The starting design is a helical minibinder of 81 residues, set against a bacterial protein containing a polymerase nucleotidyl transferase domain.

Target: MLYTSDTSRQIENIANLLADELNPERIILFGSYAWGVPAKDSDLDLLVIVPESDLKPTRRAIKAHRCLIGIPVAVDILVRTKAEVERAKTIPSSLIKKIVEKGKIIF

Starting design: SEQMFNAIKKLIQMLIDIVVPDASPEEKAKALKAVMKEVETKEGRKRLKSALPILIKEFSGDAKELTELILLQIQVLDKMQ

Co-folded model of the target and the binder:
């Protein structure tokens, strides 16, 4: 995949901020930055896998976005538990299955 | 920057989905476009900074928090401009 070293450092910085805030098992990059050719205005697509959560998915996403305030990158963040990911992997057409199988592990 | 406008746009998309979940994709896109026209100018951002605290007082839960994040990100954008 083709993106600049500045973009790579920004992705690493975002991953570190998310890791500190959410304590994930894994963060997986997907979408154009993992599978395609990102445009200038492409969202950074991330799946954050946490061990467990009492929060509904919308609340998890809000918590993730809060730690990225001030960072000039549009990020699309999916926060899922390990159990939710394992369940989604049993569905052949699921986006989560594709992300886990073909995405780029960055944390 | 273009990337900061896109960051704010993402938060507004999330808010619209929560506030009017039953609206059509076309209605949501129209609302998003209208709000982003305000975000794109200094005068529009000034109006938003006056209006958003009122919404924060009226909203609860996820909508309140998203609106607070949108306000914060707009404030960051103004400091960059």
């Amino acid at each position: 995949m083709l993106y600049t070293s500045d973009t790579s450092r920004q992705i690493e910085n975002i991953a570190n901020l998310l890791a500190d805030e959410l304590n994930p098992e894994r963060i997986i990059l997907f979408g154009s930055y993992a599978w395609g050719v990102p445009a200038k205005d492409s969202d950074l697509d991330l799946l954050v896998i946490v061990p467990e959560s009492d929060l509904k998915p919308t609340r998890r996403a809000i918590k993730a976005h809060r730690c990225l305030i001030g960072i000039p990158v549009a990020v699309d963040i999916l926060v899922r538990t390990k159990a939710e990911v394992e369940r989604a992997k049993t569905i052949p057409s699921s986006l989560i299955k594709k992300i886990v199988e073909k995405g780029k592990i960055i944390f | 920057s273009e990337q900061m406008f896109n960051a704010i746009k993402k938060l507004i998309q999330m808010l619209i989905d929560i506030v009017v979940p039953d609206a059509s994709p076309e209605e949501k896109a129209k609302a998003l476009k209208a709000v982003m026209k305000e975000v794109e100018t200094k005068e529009g951002r000034k109006r938003l900074k006056s209006a958003l605290p009122i919404l924060i007082k009226e909203f609860s839960g996820d909508a309140k928090e998203l609106t607070e994040l949108i306000l914060l990100q707009i404030q960051v954008l103004d400091k960059m401009q």

The binder's first and fourth helices lie against a target helix and the loop that follows it. From the first, Gln3 and Met4 rest on target Pro72, Lys10 pairs with target Asp43, and Leu11, Met14 and Ile18 line the target helix. From the fourth, Asp62 and Glu65 meet positively charged target residues, Leu66 and Leu69 add nonpolar contact, and Gln73 and Val76 reach the loop.

Every structure here is computed, and every verdict on binding comes from a predicted interface score, with nothing measured. Each trial makes its swaps in the working design, the best binder up to that point.

## Trial 1: positions 3 and 4

What happens with Q3K and M4E? The variant scores far below the starting design. Gln3 rests on target Pro72, whereas Lys3 only grazes nearby residues. Glu4 keeps Met4's contact with that proline, but a charge is probably a poor partner for its nonpolar ring. Binder Leu69 also loses target His65.

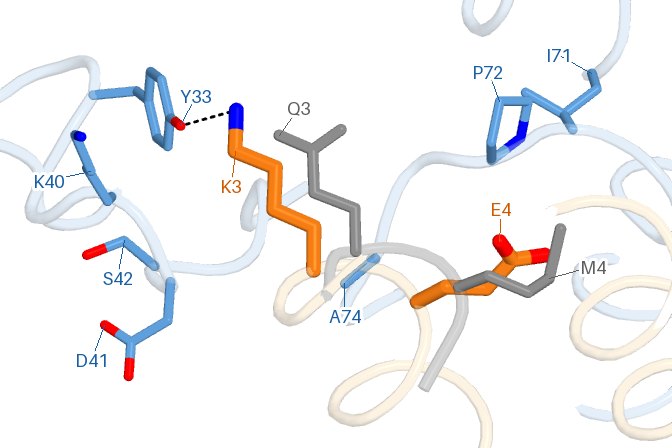
Q3K and M4E near target Lys40, Asp41 and Pro72, with old side chains gray, new ones orange and target residues blue. Each close-up shows one of several predicted models, with close polar atoms joined by dashes; the discussion ignores those that don't recur across predictions.

## Trial 2: positions 3, 7 and 66

How do Q3W, A7R and L66M fare? They underperform badly in silico. Trp3 spreads over target Ile71, Pro72 and Val73, Arg7 hydrogen-bonds to the backbone of target Leu68 and Ile71, and Met66 keeps Leu66's contact with target Ile62. However, binder Met4, Gln73 and Val76 lose contacts with the loop, suggesting that the added bulk displaces existing interactions.

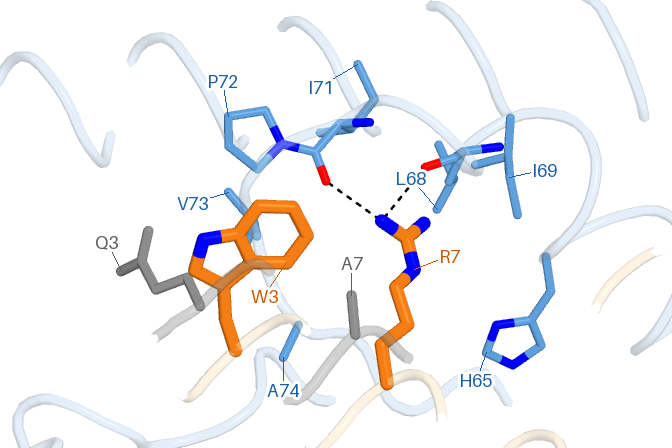
A7R and Q3W beside target Leu68, Ile71, Pro72 and Val73.

## Trial 3: positions 68 and 72

What comes of E68K and L72M? They are predicted to strengthen binding, and both enter the working design. Leu72 only brushes target Ile69, while the longer, flexible Met72 settles against it. Position 68 makes no lasting contact either way. Binder Asp62 gains target Thr58, though Glu65 loses target Arg59 and Ile62. Better nonpolar packing is a plausible cause, but neither swap is tested alone.

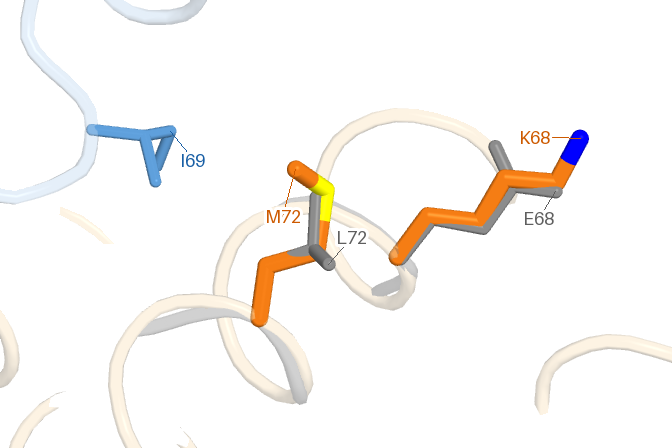
L72M and E68K, shown with target Ile69.

## Trial 4: positions 2, 62 and 72

Where do E2N, D62Q and M72S leave the binder? It is far inferior by the score. Gln62 hydrogen-bonds to target Thr58 but lacks Asp62's salt bridges to target Lys56 and Arg59. Small, polar Ser72 hardly reaches target Ile69, and position 2 stays marginal. Lost charge pairing and lost packing may both contribute.

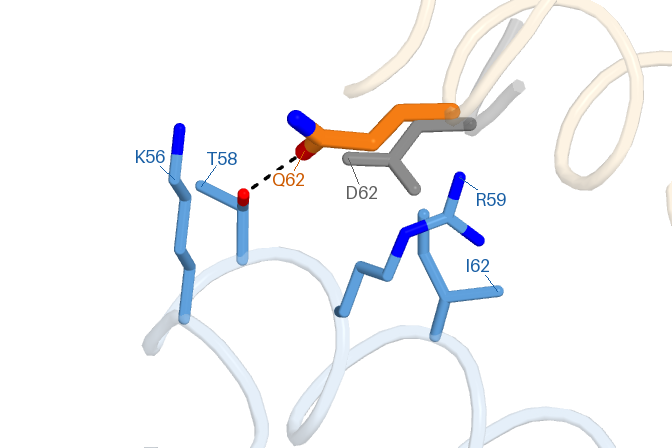
D62Q among target Lys56, Thr58, Arg59 and Ile62.

## Trial 5: positions 10, 11 and 73

What do K10L, L11R and Q73M do together? They score far below the working design, and the model cannot place the binder reliably. In the working design, Lys10 pairs with target Asp43 and Asp76, Leu11 leans on target His65, and Gln73 hydrogen-bonds to the backbone of target Gly70. Each swap changes the chemistry behind one of these contacts, so the cause is unresolved.

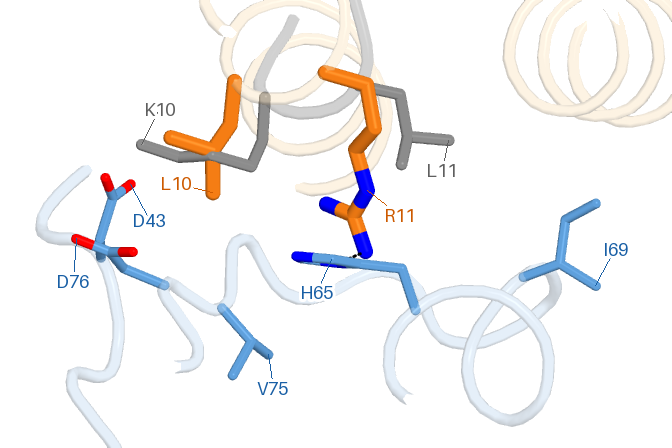
K10L and L11R near target Asp43, His65 and Asp76.

## Trial 6: positions 10 and 18

What is the effect of K10A and I18S? The pair is predicted to weaken binding greatly. Ala10 has neither the reach nor the charge to pair with target Asp43 and Asp76, and Ser18 gives up Ile18's contact with target Thr58. Both positions drop out of the interface, which probably explains the decline.

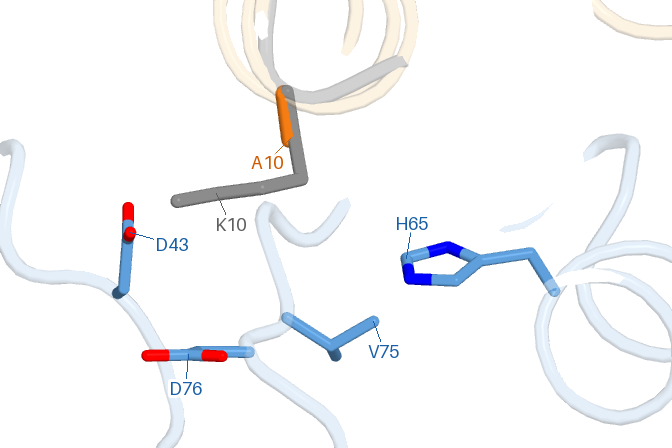
K10A, shown with target Asp43, Val75 and Asp76.

## Trial 7: positions 7 and 10

How does the binder respond to A7I and K10I? It underperforms by a wide margin in silico. Ile7 covers target Pro72, Val73 and Ala74 more closely than Ala7, and Ile10 also meets Ala74. But Lys10's salt bridges vanish, Gln73 loses its backbone hydrogen bond, and Glu2 sits near the like charge of target Asp41. Extra nonpolar contact apparently cannot make up for these changes.

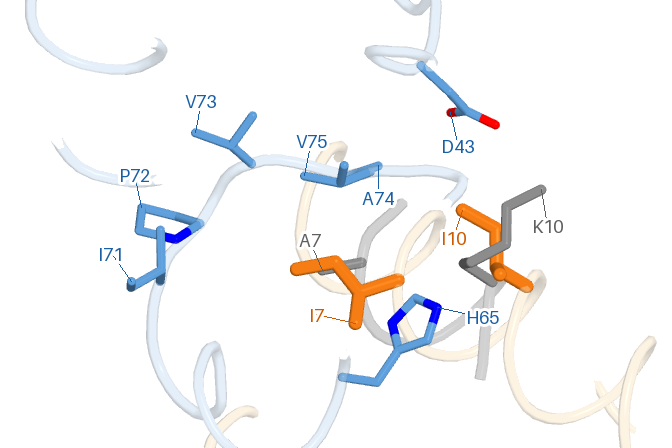
K10I and A7I near target Asp43, Pro72, Val73 and Ala74.

## Trial 8: positions 3, 14 and 66

What follows from Q3G, M14F and L66A? The variant is superior by the score and becomes the working design. Where Met14 touches target His65, Phe14 lays its ring against target Ala61 and Ile62. Ala66 largely withdraws from Ile62, and Gly3 from target Pro72. Binder Glu65 regains Ile62 and pairs with target Arg66. The smaller residue at 66 may make room for the ring, though the swaps are not separated.

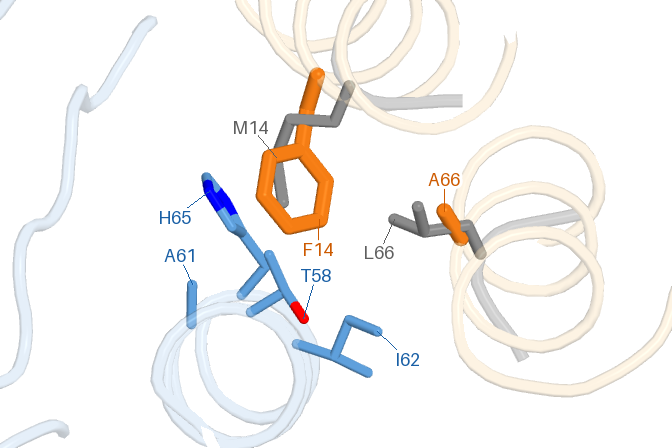
M14F and L66A beside target Ala61, Ile62 and His65.

## Trial 9: positions 62 and 73

How do D62Y and Q73I turn out? They score far below the working design, with no dependable binding arrangement. Tyrosine cannot make Asp62's salt bridge to target Lys56, and isoleucine's side chain cannot make Gln73's hydrogen bond to target Gly70. These contacts lie at opposite ends of the site, and this trial alone cannot say which matters more.

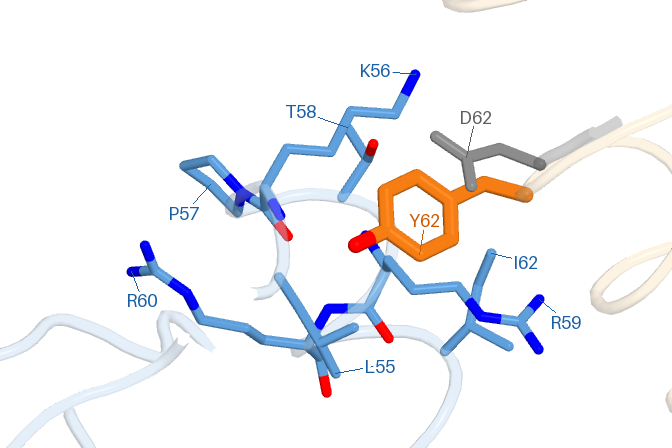
D62Y, with the variant laid onto the earlier design's pose, near target Lys56, Thr58, Arg59 and Ile62.

## Trial 10: positions 66 and 72

What about A66E with M72L? The result is far inferior by the score, and the binder's position becomes uncertain. Ala66 sits at the edge of target Ile62, and Met72 lies against target Ile69. Since the starting design docks with Leu72, the likelier problem is Glu66, which would bring a charge beside a nonpolar side chain.

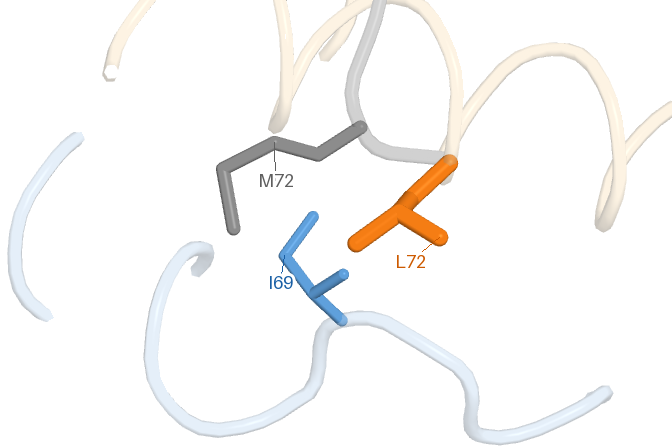
M72L, shown with target Ile69.

## Trial 11: positions 34 and 59

What do A34P and F59S bring? They outperform the working design in silico and are carried forward. Position 34, in the binder's second helix, and position 59, in a loop, have no persistent contact with the target before or after. The contacts do not explain this gain, which might arise from the binder's own shape.

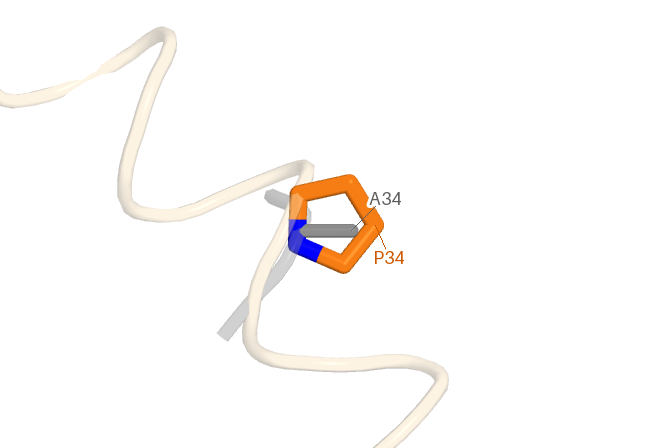
A34P, with no target residue close enough to be drawn.

## Trial 12: positions 2, 62 and 72

How do E2Q, D62Y and M72W compare? They score about level with the working design and are not kept. Gln2 loses Glu2's salt bridge to target Lys40. Tyr62 gives up Asp62's salt bridges but lies against target Thr58, Arg59 and Ile62, while Trp72 spans target Arg66 and Ile69. Binder Glu65 switches from Arg66 to Arg59. Broader packing may offset the lost charges, and tyrosine's acceptance here points to Q73I as the likelier problem in trial 9.

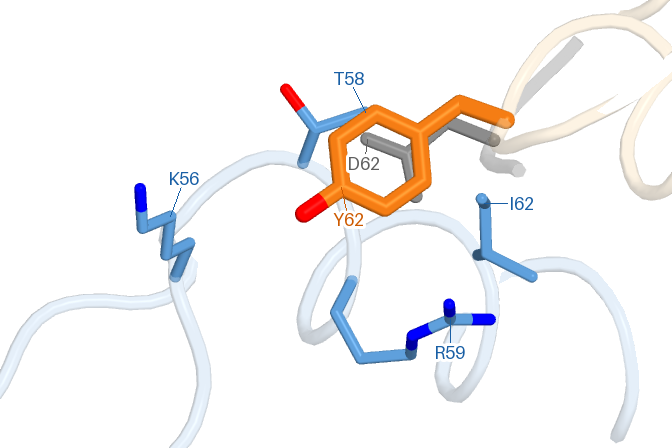
D62Y among target Lys56, Thr58, Arg59 and Ile62.

## Trial 13: positions 2, 14 and 18

What results from E2Y, F14A and I18T? They are predicted to weaken binding sharply. Phe14 covers target Ala61, Ile62 and His65 in the working design, and Ile18 meets target Thr58, but neither Ala14 nor Thr18 holds any contact. Tyr2 also forfeits the salt bridge to target Lys40. Uncovering so much of the target helix is probably the main cost.

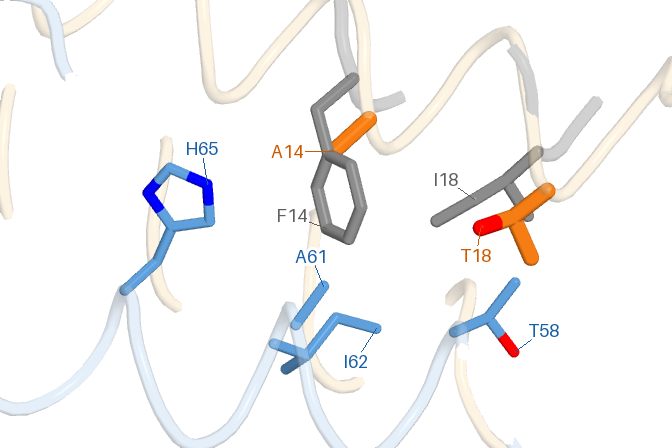
F14A and I18T facing target Thr58, Ala61, Ile62 and His65.

## Trial 14: positions 7, 11 and 65

Where do A7E, L11S and E65M lead? The variant underperforms heavily in silico, and no trustworthy complex emerges. Glu7 would put a charge near target Ile71, Val73 and Ala74, which Ala7 just skims. Ser11 removes the leucine that rests on target His65, and Met65 cannot form Glu65's salt bridge to target Arg66. Any of these could be responsible.

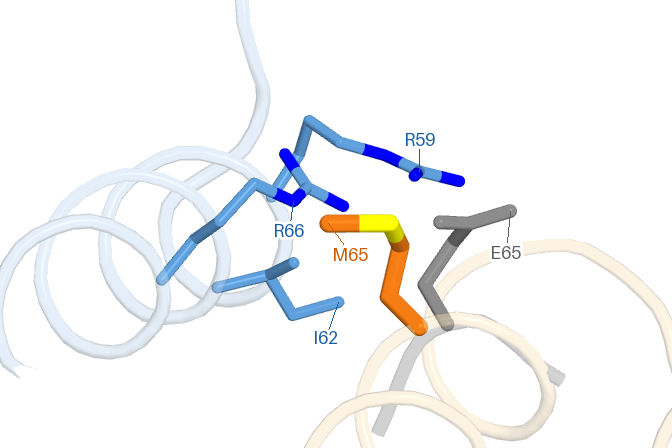
E65M, with the variant laid onto the earlier design's pose, near target Arg59, Ile62 and Arg66.

## Trial 15: positions 6, 14 and 18

What changes with N6Y, F14Y and I18V? The variant scores far below the working design. Tyr6 meets target Asp41 more fully than Asn6 does. Tyr14 hydrogen-bonds to the backbone of target Thr58 and keeps Ile62, but loses Ala61 and His65, while the shorter Val18 no longer holds Thr58. The hydroxyl may draw the ring away from its nonpolar seat.

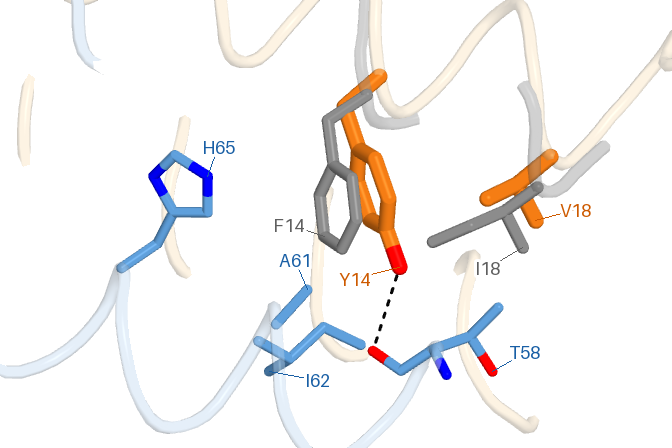
F14Y and I18V beside target Thr58, Ala61, Ile62 and His65.

## Trial 16: positions 14 and 62

How does pairing F14L with D62Q work out? It is inferior by the score. Leu14 retains target Ala61 and Ile62 but misses His65, which Phe14 reaches. Gln62 exchanges the salt bridges to target Lys56 and Arg59 for hydrogen bonds to Thr58 and the Arg59 backbone. Binder Ile18 gains target Ile62 and Glu65 pairs with Arg59, perhaps cushioning the loss.

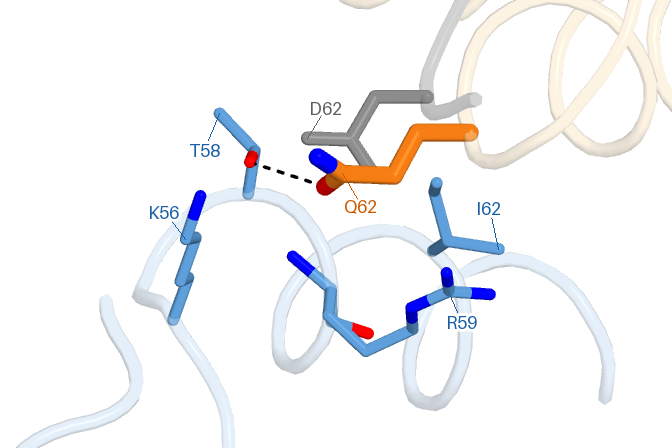
D62Q near target Lys56, Thr58, Arg59 and Ile62.

## The resulting design

The best design comes from trial 11 and carries Q3G, M14F, A34P, F59S, L66A, E68K and L72M. It far outperforms the start in silico, with a confidently predicted interface.

Final design: SEGMFNAIKKLIQFLIDIVVPDASPEEKAKALKPVMKEVETKEGRKRLKSALPILIKESSGDAKEATKLILMQIQVLDKMQ

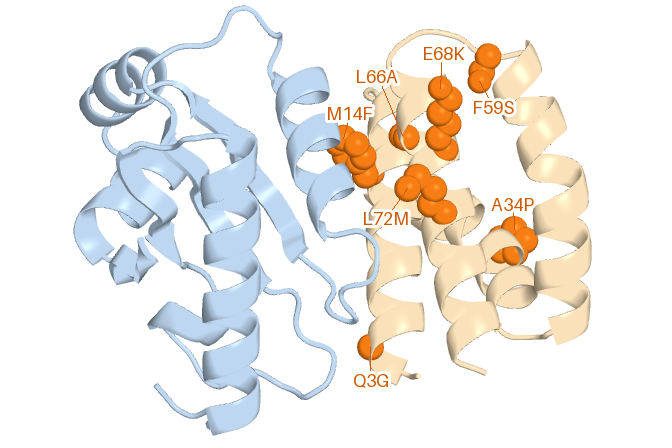
The whole final complex, with the target pale blue, the binder pale orange and side chains that differ from the start as orange spheres.

## What this target wants

Because the swaps come in groups, these preferences are inferences. The predictions favor nonpolar cover along the target helix: binder Phe14 over Ala61, Ile62 and His65, with Leu11 on His65 and Ile18 on Thr58. They also favor binder Leu69 and a long nonpolar residue such as Met72 against target Ile69. At the target loop, they favor binder Met4 on Pro72, Val76 on Gly70 and Gln73 bonding to the Gly70 backbone.

Around this core, the predictions favor complementary charges, with binder Lys10 facing target Asp43, and Asp62 and Glu65 facing target Lys56, Arg59 and Arg66. Every variant lacking Lys10 scores far lower, whereas position 62 can accept tyrosine in some company.

Small residues suit binder positions 3, 7 and 66 in these models. The changes to avoid are shrinking 14 or 18, adding a hydroxyl at 14, removing the polar side chain at 73, and placing charges against nonpolar surface at 4, 7, 11 or 66.